# Mutating a minibinder against a Georgenia anti-sigma factor

The target is an anti-sigma regulatory factor (Ser/Thr protein kinase) from Georgenia, possibly a single domain of it.

Target sequence: MNQPLPAESYPPQDYEVVAHWLLDRSEHLSTFRADLTQALRERGAAYSDGLSGVADRMVLVASELATNAIVHALPPTKVRLLVGDEEFVLDVIDHAPELPPAISEDRALGEGGAGLKIAQRVALDVAWYSEGGAKHVWARFPRR

Starting binder sequence: SEEEIIEELREYNKFLKKEEKIYDEKLKKAGLSEAERADKIYNLIGPRMAVLNIIIEHYDKSQQ

Predicted structure:
């Protein structure tokens, strides 16, 4: 229903972590974008043709979620790419014990909500959980 | 629909432009120099707008 992000949710445990990145600062975002694009191509994502290809959607969401983590959390910010049979998962990890992510239509830049709205528009789902002093915000995408 | 999502991305790009000004004022109140503010804004917003433009441009070419 139409509430704040739901209670904690975990990605399927049988998904494989196939890549990860450490993003200490916003200057790393452009290199990360290129690396993520390459990793997705190697794993069968459609070569990017905008919204019809999954890779551009994932790069957009990764950029928004990583920026949110960099702005609102203490370094290190980490991103993982998980792969299941039919899905990719982007998992963005920060180390600030912040309130659970919330969607806002009119949040100011750096307050987090506007990027989450975009992520929900282009991903199958966006969820979160906390574990071991870290917060994970993750999103699912179809592999095809 | 894909067209609806593209229009939302165009509006988000406009939103980021407005937020750029708000962020600049916040950094100015925090005492950062013009060069420091420009650097932070470029590094934080630039990559995101680049991805938006890539997606929007691909859609526009597909409509030609």
């Amino acid at each position: 229903m139409n509430q704040p992000l739901p209670a904690e949710s975990y990605p399927p445990q049988d998904y494989e972590v196939v890549a990860h990145w450490l993003l200490d600062r916003s200057e790393h975002l452009s290199t990360f974008r290129a690396d993520l694009t390459q990793a997705l191509r190697e794993r069968g994502a459609a070569y990017s043709d905008g919204l019809s290809g999954v890779a551009d959607r994932m790069v957009l969401v990764a950029s928004e979620l990583a920026t949110n983590a960099i702005v609102h959390a203490l370094p290190p910010t980490k991103v993982r790419l998980l792969v299941g049979d039919e899905e990719f998962v982007l998992d963005v990890i920060d180390h600030a014990p912040e309130l659970p992510p919330a969607i806002s239509e009119d949040r100011a830049l750096g307050e987090g909500g506007a990027g989450l709205k975009i992520a929900q528009r282009v991903a199958l789902d966006v969820a979160w959980y906390s574990e071991g002093g870290a917060k994970h915000v993750w999103a699912r995408f179809p592999r095809r | 629909s894909e067209e609806e999502i593209i229009e939302e991305l165009r509006e988000y790009n406009k939103f980021l432009k407005k937020e750029e000004k708000i962020y600049d004022e916040k950094l100015k109140k925090a005492g950062l120099s013009e060069a420091e503010r420009a650097d932070k804004i470029y590094n934080l917003i630039g990559p995101r707008m680049a991805v938006l433009n890539i997606i929007i441009e691909h859609y526009d070419k597909s409509q030609q």

Nothing here is measured experimentally; all structures and binding effects are computational predictions.

## Around target residues D49 to L60

Which direction does predicted binding move with the binder mutation V51I?

Prediction: Upward. On the binder's second helix, valine rests against target R33, V59 and L60. Isoleucine keeps V59 and L60 and trades R33 for D56, while binder I55 leaves target G50. The extra carbon probably fills this hydrophobic patch better. This mutant becomes the baseline, the design to build on and compare against.

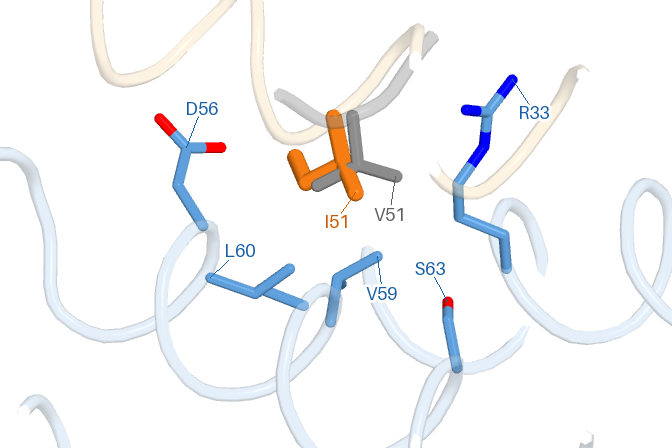
V51I near target R33, D56, V59 and L60, with the old side chain gray, the new one orange and target residues blue. The close-ups each come from a single predicted structure, whose polar contacts are dashed; the text goes by what most predictions agree on, which may be fewer bonds.

Does I55Y compromise modelled binding?

Prediction: Yes, severely. One helical turn along, I55 lies against target L51, S52, D56 and L60. Tyrosine swaps S52 for G50 and hydrogen-bonds to the D56 backbone, but binder I51 loses target V59. The bulky ring may disturb neighboring packing. I55 stays.

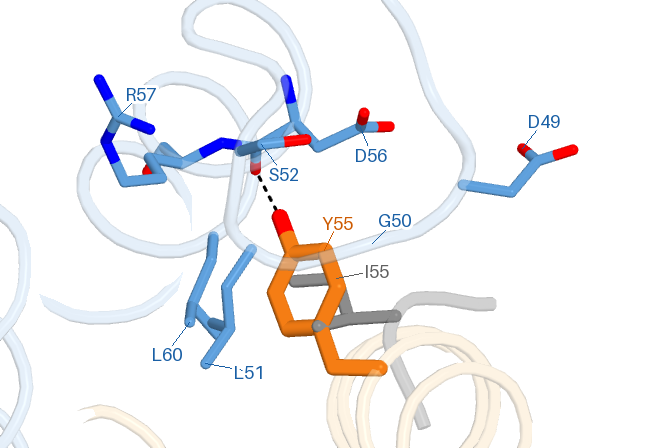
I55Y among target G50, L51, S52, D56 and L60.

Is the E2K mutant expected to bind less or more avidly than the baseline?

Prediction: About equally avidly. At the start of the first helix, glutamate touches target G50 and L51. Lysine keeps L51 and hydrogen-bonds to target S52. Charge seems to matter little here, and E2 remains.

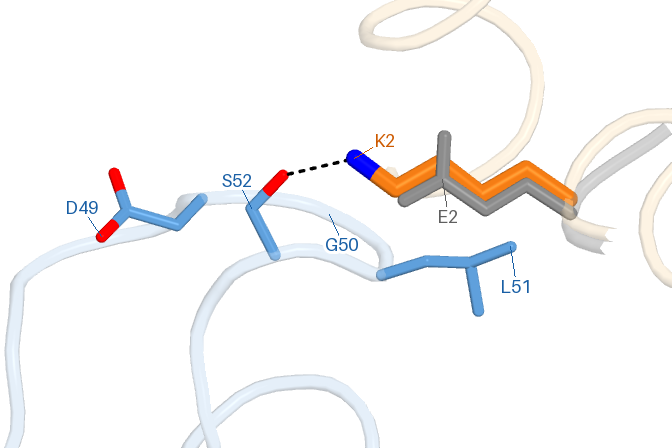
E2K beside target G50, L51 and S52.

Would I51M tighten or loosen the computed grip on the target?

Prediction: Loosen it. Methionine retains target V59 and L60 but loses D56, although binder I55 regains target G50. Isoleucine may suit this spot by being larger than valine yet less flexible than methionine. I51 is kept.

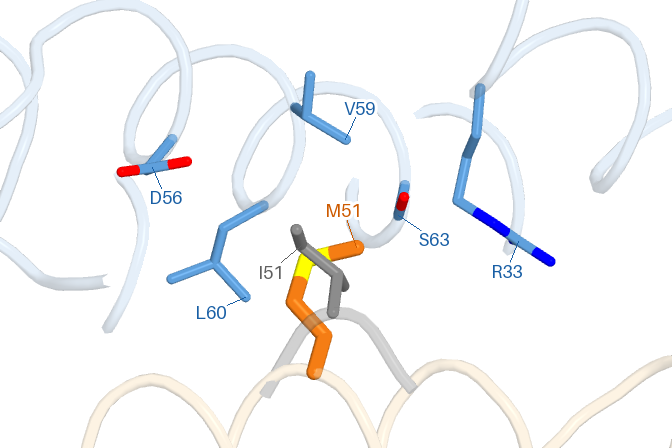
I51M against target D56, V59 and L60.

What is the predicted binding consequence of I41T/P47G/I54K?

Prediction: Improvement. All three sit on the second helix. Position 41 has no lasting target contact either way, and glycine, like proline, only grazes target R33. Lysine turns a marginal contact with target D56 into packing and a salt bridge. Binder N43 also gains hydrogen bonds to target S30 and R33, and binder R48 picks up target S63. The charge pair plausibly helps, but no mutation is tested alone. All three enter the baseline.

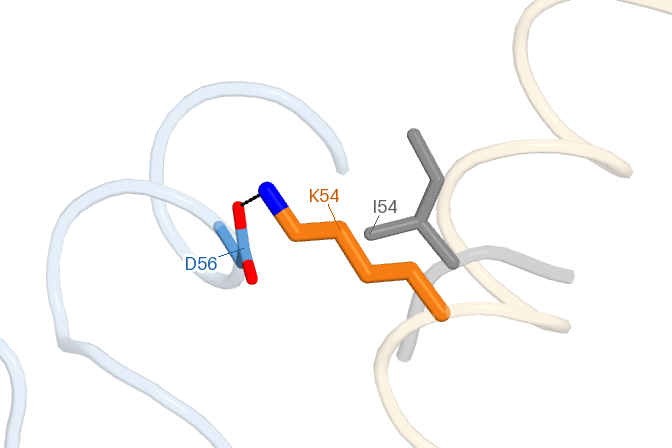
I54K next to target D56.

With H58E, would you expect a stronger or weaker binder?

Prediction: Stronger. Late in the second helix, histidine touches target D49 and S52. Glutamate keeps S52 but sits near the similarly charged target D56, so its own contacts do not explain the gain. The benefit may be indirect: binder I55 reaches target R57, and binder E2 hydrogen-bonds to the target's G50 backbone, though it also nears the acidic D49. H58E is carried forward.

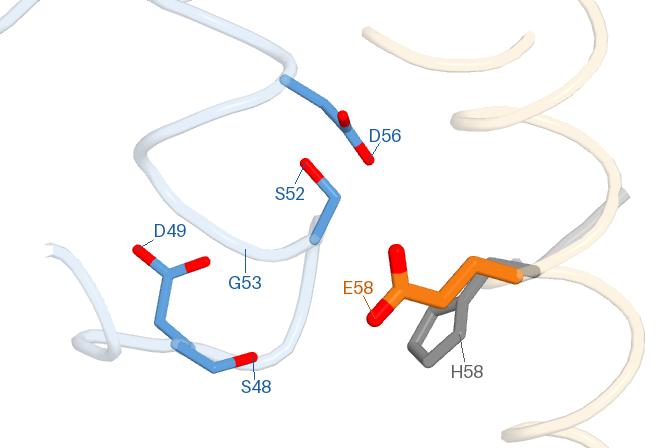
H58E near target D49, S52 and D56.

## Around target T67, L109 and R121

Which way does L44D move predicted binding?

Prediction: Downward. In the second helix, leucine leans on target T67, whereas aspartate hydrogen-bonds to target S26. That bond probably cannot repay the lost packing and the cost of drawing a charge out of water. L44 stays.

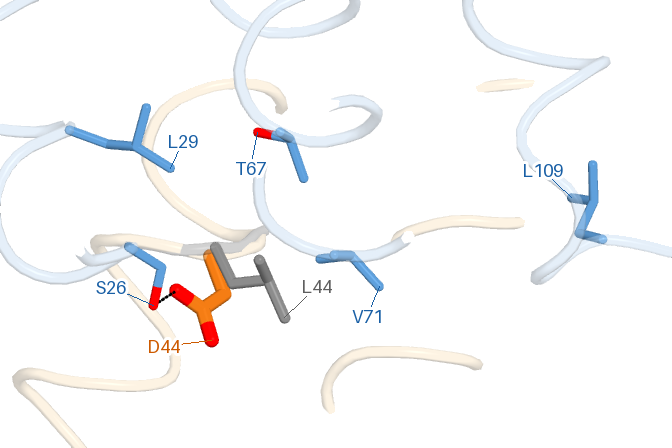
L44D with target S26, T67 and V71.

Does E8D/L9E/I45A compromise computed binding?

Prediction: Yes, badly. In the baseline's first helix, E8 forms a salt bridge with target R121 and L9 meets target I118; I45, on the second, has no stable target contact. The mutant cannot be placed reliably, so its contacts are unknown. A charge facing hydrophobic I118 is one possible cause. The set is dropped.

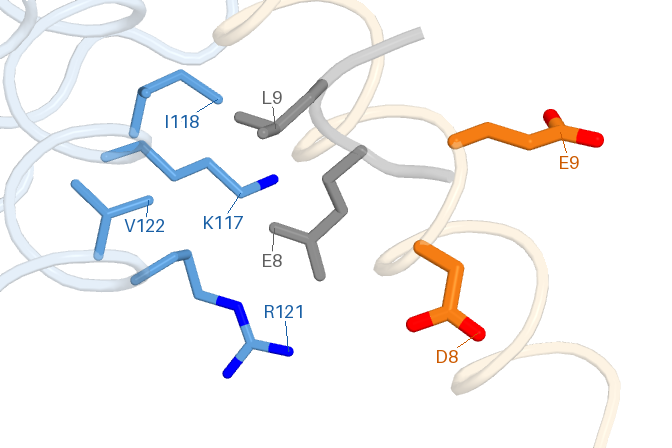
E8D/L9E overlaid on the earlier design's pose, near target I118 and R121.

Should the I6V/F15Y/L16W mutant be expected to bind less or more avidly?

Prediction: About as avidly as the baseline. Along the first helix, valine retains only a trace of I6's contact with target L51. F15 covers target R107, A108 and L109, while tyrosine covers L109 and G110, hydrogen-bonding to the latter's backbone. Tryptophan brushes G110, where L16 has no lasting partner. These shifts may offset mixed gains and losses along the second helix. The baseline stands.

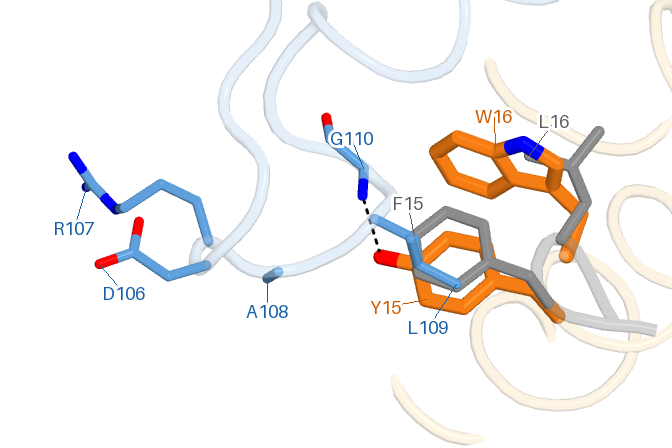
F15Y/L16W beside target residues D106 to G110.

Would L9K/Y12G/F15I tighten or loosen the modelled grip?

Prediction: Loosen it greatly. Binder Y12 hydrogen-bonds to target E64 and nestles against A114, G115 and I118. Glycine removes that side chain and may destabilize the helix. Meanwhile, lysine charges the position facing target I118, and isoleucine replaces the ring on the target's R107 to L109 loop. No dependable bound arrangement emerges, and the effects cannot be separated. None is kept.

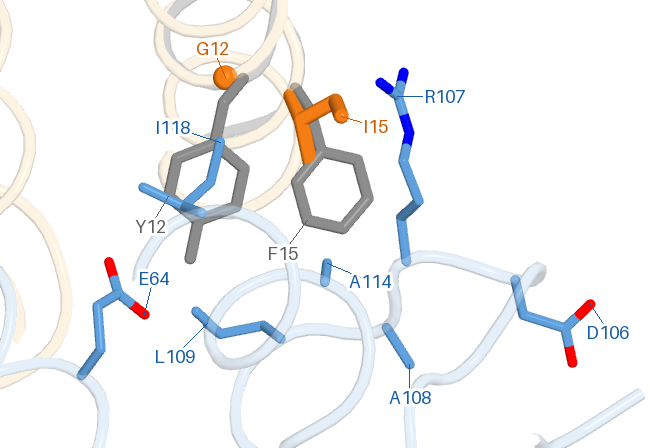
Y12G/F15I overlaid on the earlier design's pose, near target E64, L109 and I118.

What verdict describes the predicted effect of E8F/F15W/K54S on binding?

Prediction: Decline. Phenylalanine spreads over target L109, K117, I118 and R121 but forfeits the R121 salt bridge. Tryptophan leaves the target's R107 to L109 stretch for G110, and serine gives up the salt bridge to target D56. Binder E2 also loses its hydrogen bond to target G50. The missing charge pairs may outweigh the added packing. The baseline is unchanged.

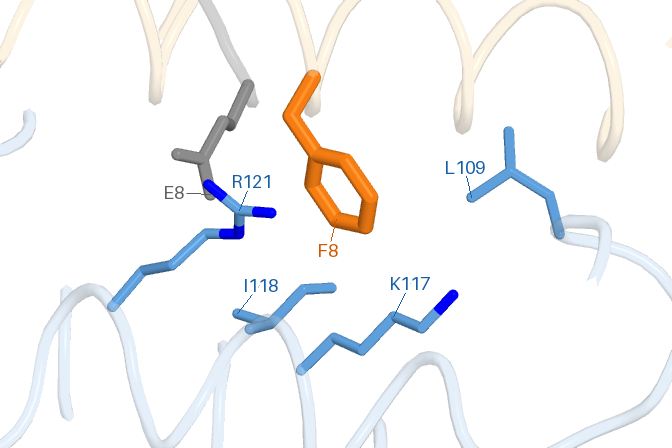
E8F among target L109, K117, I118 and R121.

## Polar contacts at target S30, R121 and E64

Would you expect N43K/I45F/E58Y to make a stronger or weaker binder?

Prediction: Weaker. In the second helix, N43 touches target S26 and E27 and hydrogen-bonds with L29, S30 and R33; lysine keeps only the E27 contact. Position 45 still has no steady partner, and tyrosine at 58 moves from target S52 to D49 and G50, while binder E2 loses G50. The lost asparagine network is a plausible cause, though not isolated. The mutant is set aside.

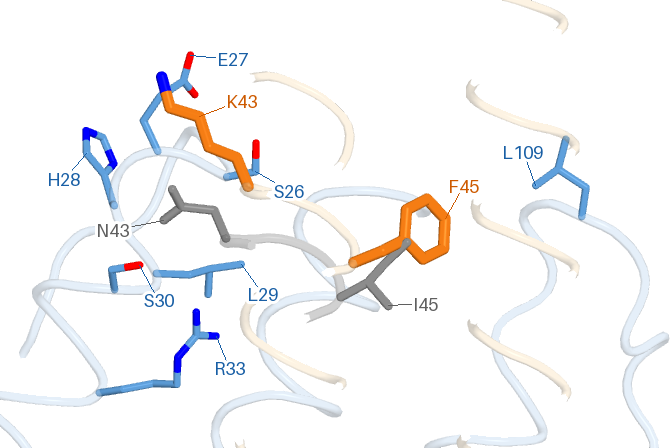
N43K/I45F with target S26, E27, L29, S30 and R33.

Where does predicted binding go with E8D alone?

Prediction: Nowhere; it stays roughly flat. The shorter aspartate stops packing against target R121 but preserves the salt bridge. This suggests that the large drop with E8D/L9E/I45A owes more to the other mutations or to the combination. E8 remains.

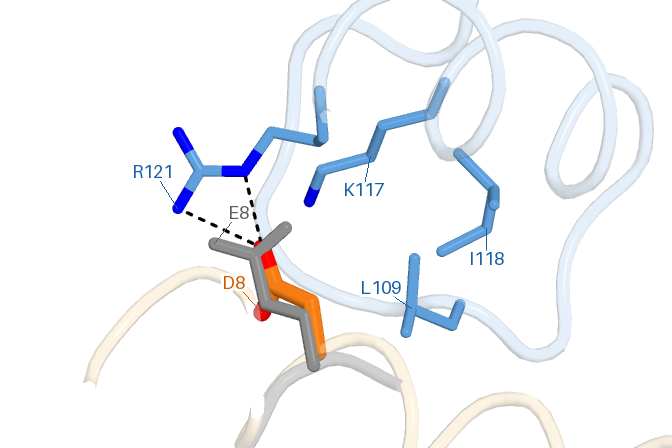
E8D near target K117, I118 and R121.

Does G47A/R48Q/S62D compromise modelled binding?

Prediction: Yes, it does. Midway along the second helix, R48 lies across target S63, E64 and T67, forming a salt bridge with E64. Neutral glutamine touches and hydrogen-bonds to E64 alone. Alanine makes fuller contact with target R33, while position 62 skims target D49 instead of G50. Losing the charge pair may matter, as may binder D39 approaching the acidic target E27. These mutations are discarded.

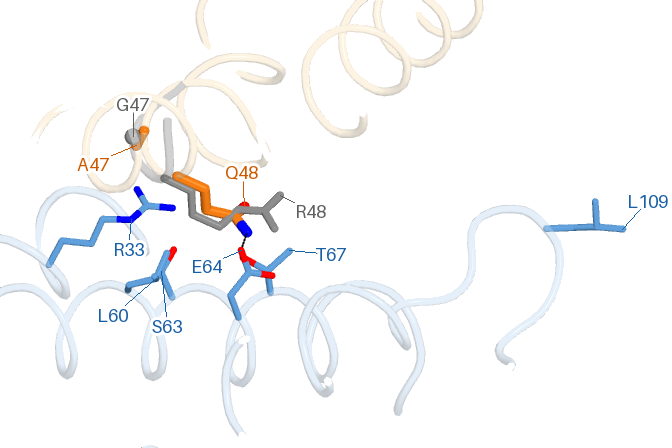
G47A/R48Q facing target R33, S63, E64 and T67.

Is the Y12W mutant expected to bind less or more avidly?

Prediction: About equally avidly. Tryptophan still hydrogen-bonds to target E64 and meets A114 and I118, though it loses G115 and binder R48 sheds some packing. Either aromatic hydrogen-bond donor appears to serve. Y12 stays.

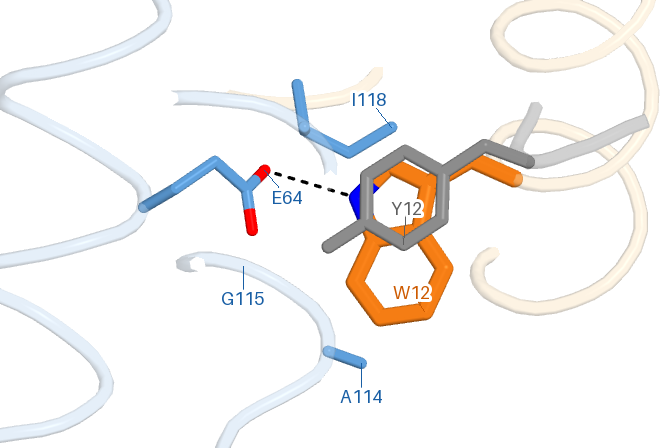
Y12W among target E64, A114, G115 and I118.

## The target loop around L109

Would F15L tighten or loosen the computed grip?

Prediction: Neither, likely. Leucine gives up the ring's packing against target R107, A108 and L109, and only grazes R107 and A114. That packing apparently contributes little. The baseline keeps F15.

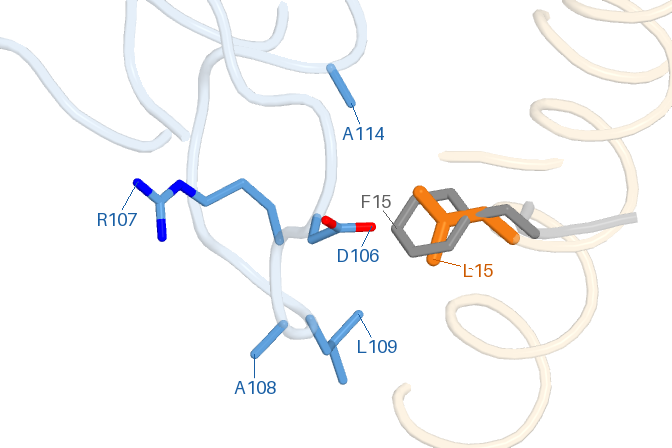
F15L beside target R107, A108, L109 and A114.

What effect is E19Q predicted to have on binding?

Prediction: Negligible. This first-helix glutamate touches target L109, while glutamine has no persistent contact, again suggesting that contacts with this loop are dispensable. E19 is retained.

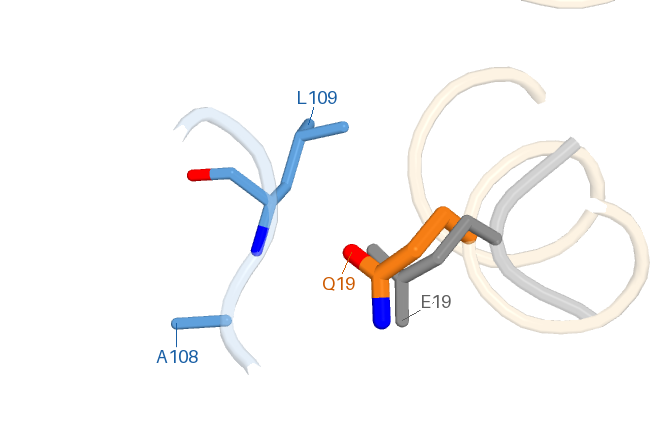
E19Q near target A108 and L109.

With L16W alone, would you expect a stronger or weaker binder?

Prediction: Neither; comparable to before. Neither side chain holds a target contact. Elsewhere, binder Y42, I55 and E58 gain contacts while L44 and R48 lose some, perhaps cancelling out. L16 stays.

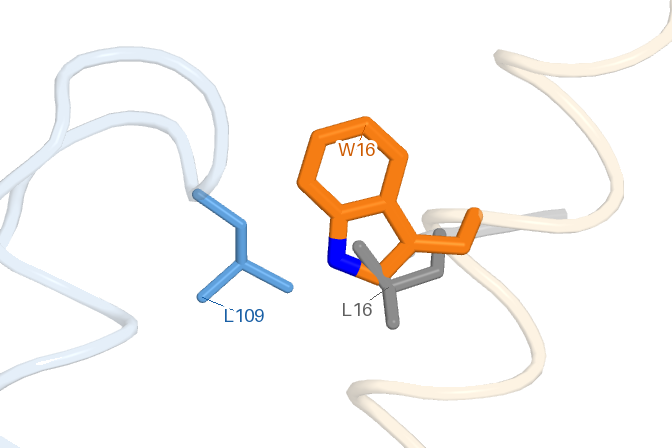
L16W with target L109.

## The whole interface

The best design carries I41T/P47G/V51I/I54K/H58E and is predicted to bind far better than the starting binder, with a confidently modelled interface.

Final binder sequence: SEEEIIEELREYNKFLKKEEKIYDEKLKKAGLSEAERADKTYNLIGGRMAILNKIIEEYDKSQQ

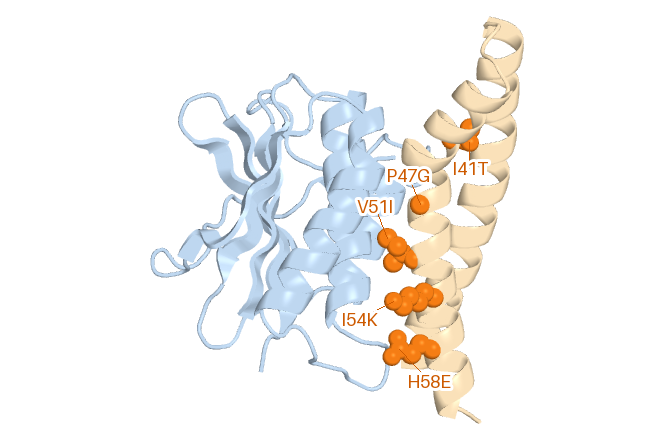
The final complex, with the target pale blue, the binder pale orange and side chains that differ from the start as orange spheres.

The predictions favor a hydrophobic center flanked by matched polar contacts. On the binder's second helix, they favor isoleucine at 51 against target V59 and L60, isoleucine over tyrosine at 55, and leucine at 44 against target T67. Glutamate is preferred to histidine at 58, for unclear reasons. Combined mutants also point, less directly, to binder N43 for hydrogen bonds around target S30, and to binder R48 and K54 for salt bridges with target E64 and D56.

On the first helix, the predictions are consistent with an acid at 8 facing target R121, a hydrophobic residue at 9 against target I118, and an aromatic hydrogen-bond donor at 12 for target E64. Binder positions 2, 15, 16 and 19 tolerate the single mutations tried. The predictions argue against tyrosine at 55, methionine at 51 and aspartate at 44, and against combinations that put a charge at 9, strip the ring from 12 or remove the polar contacts at 43, 48 or 54.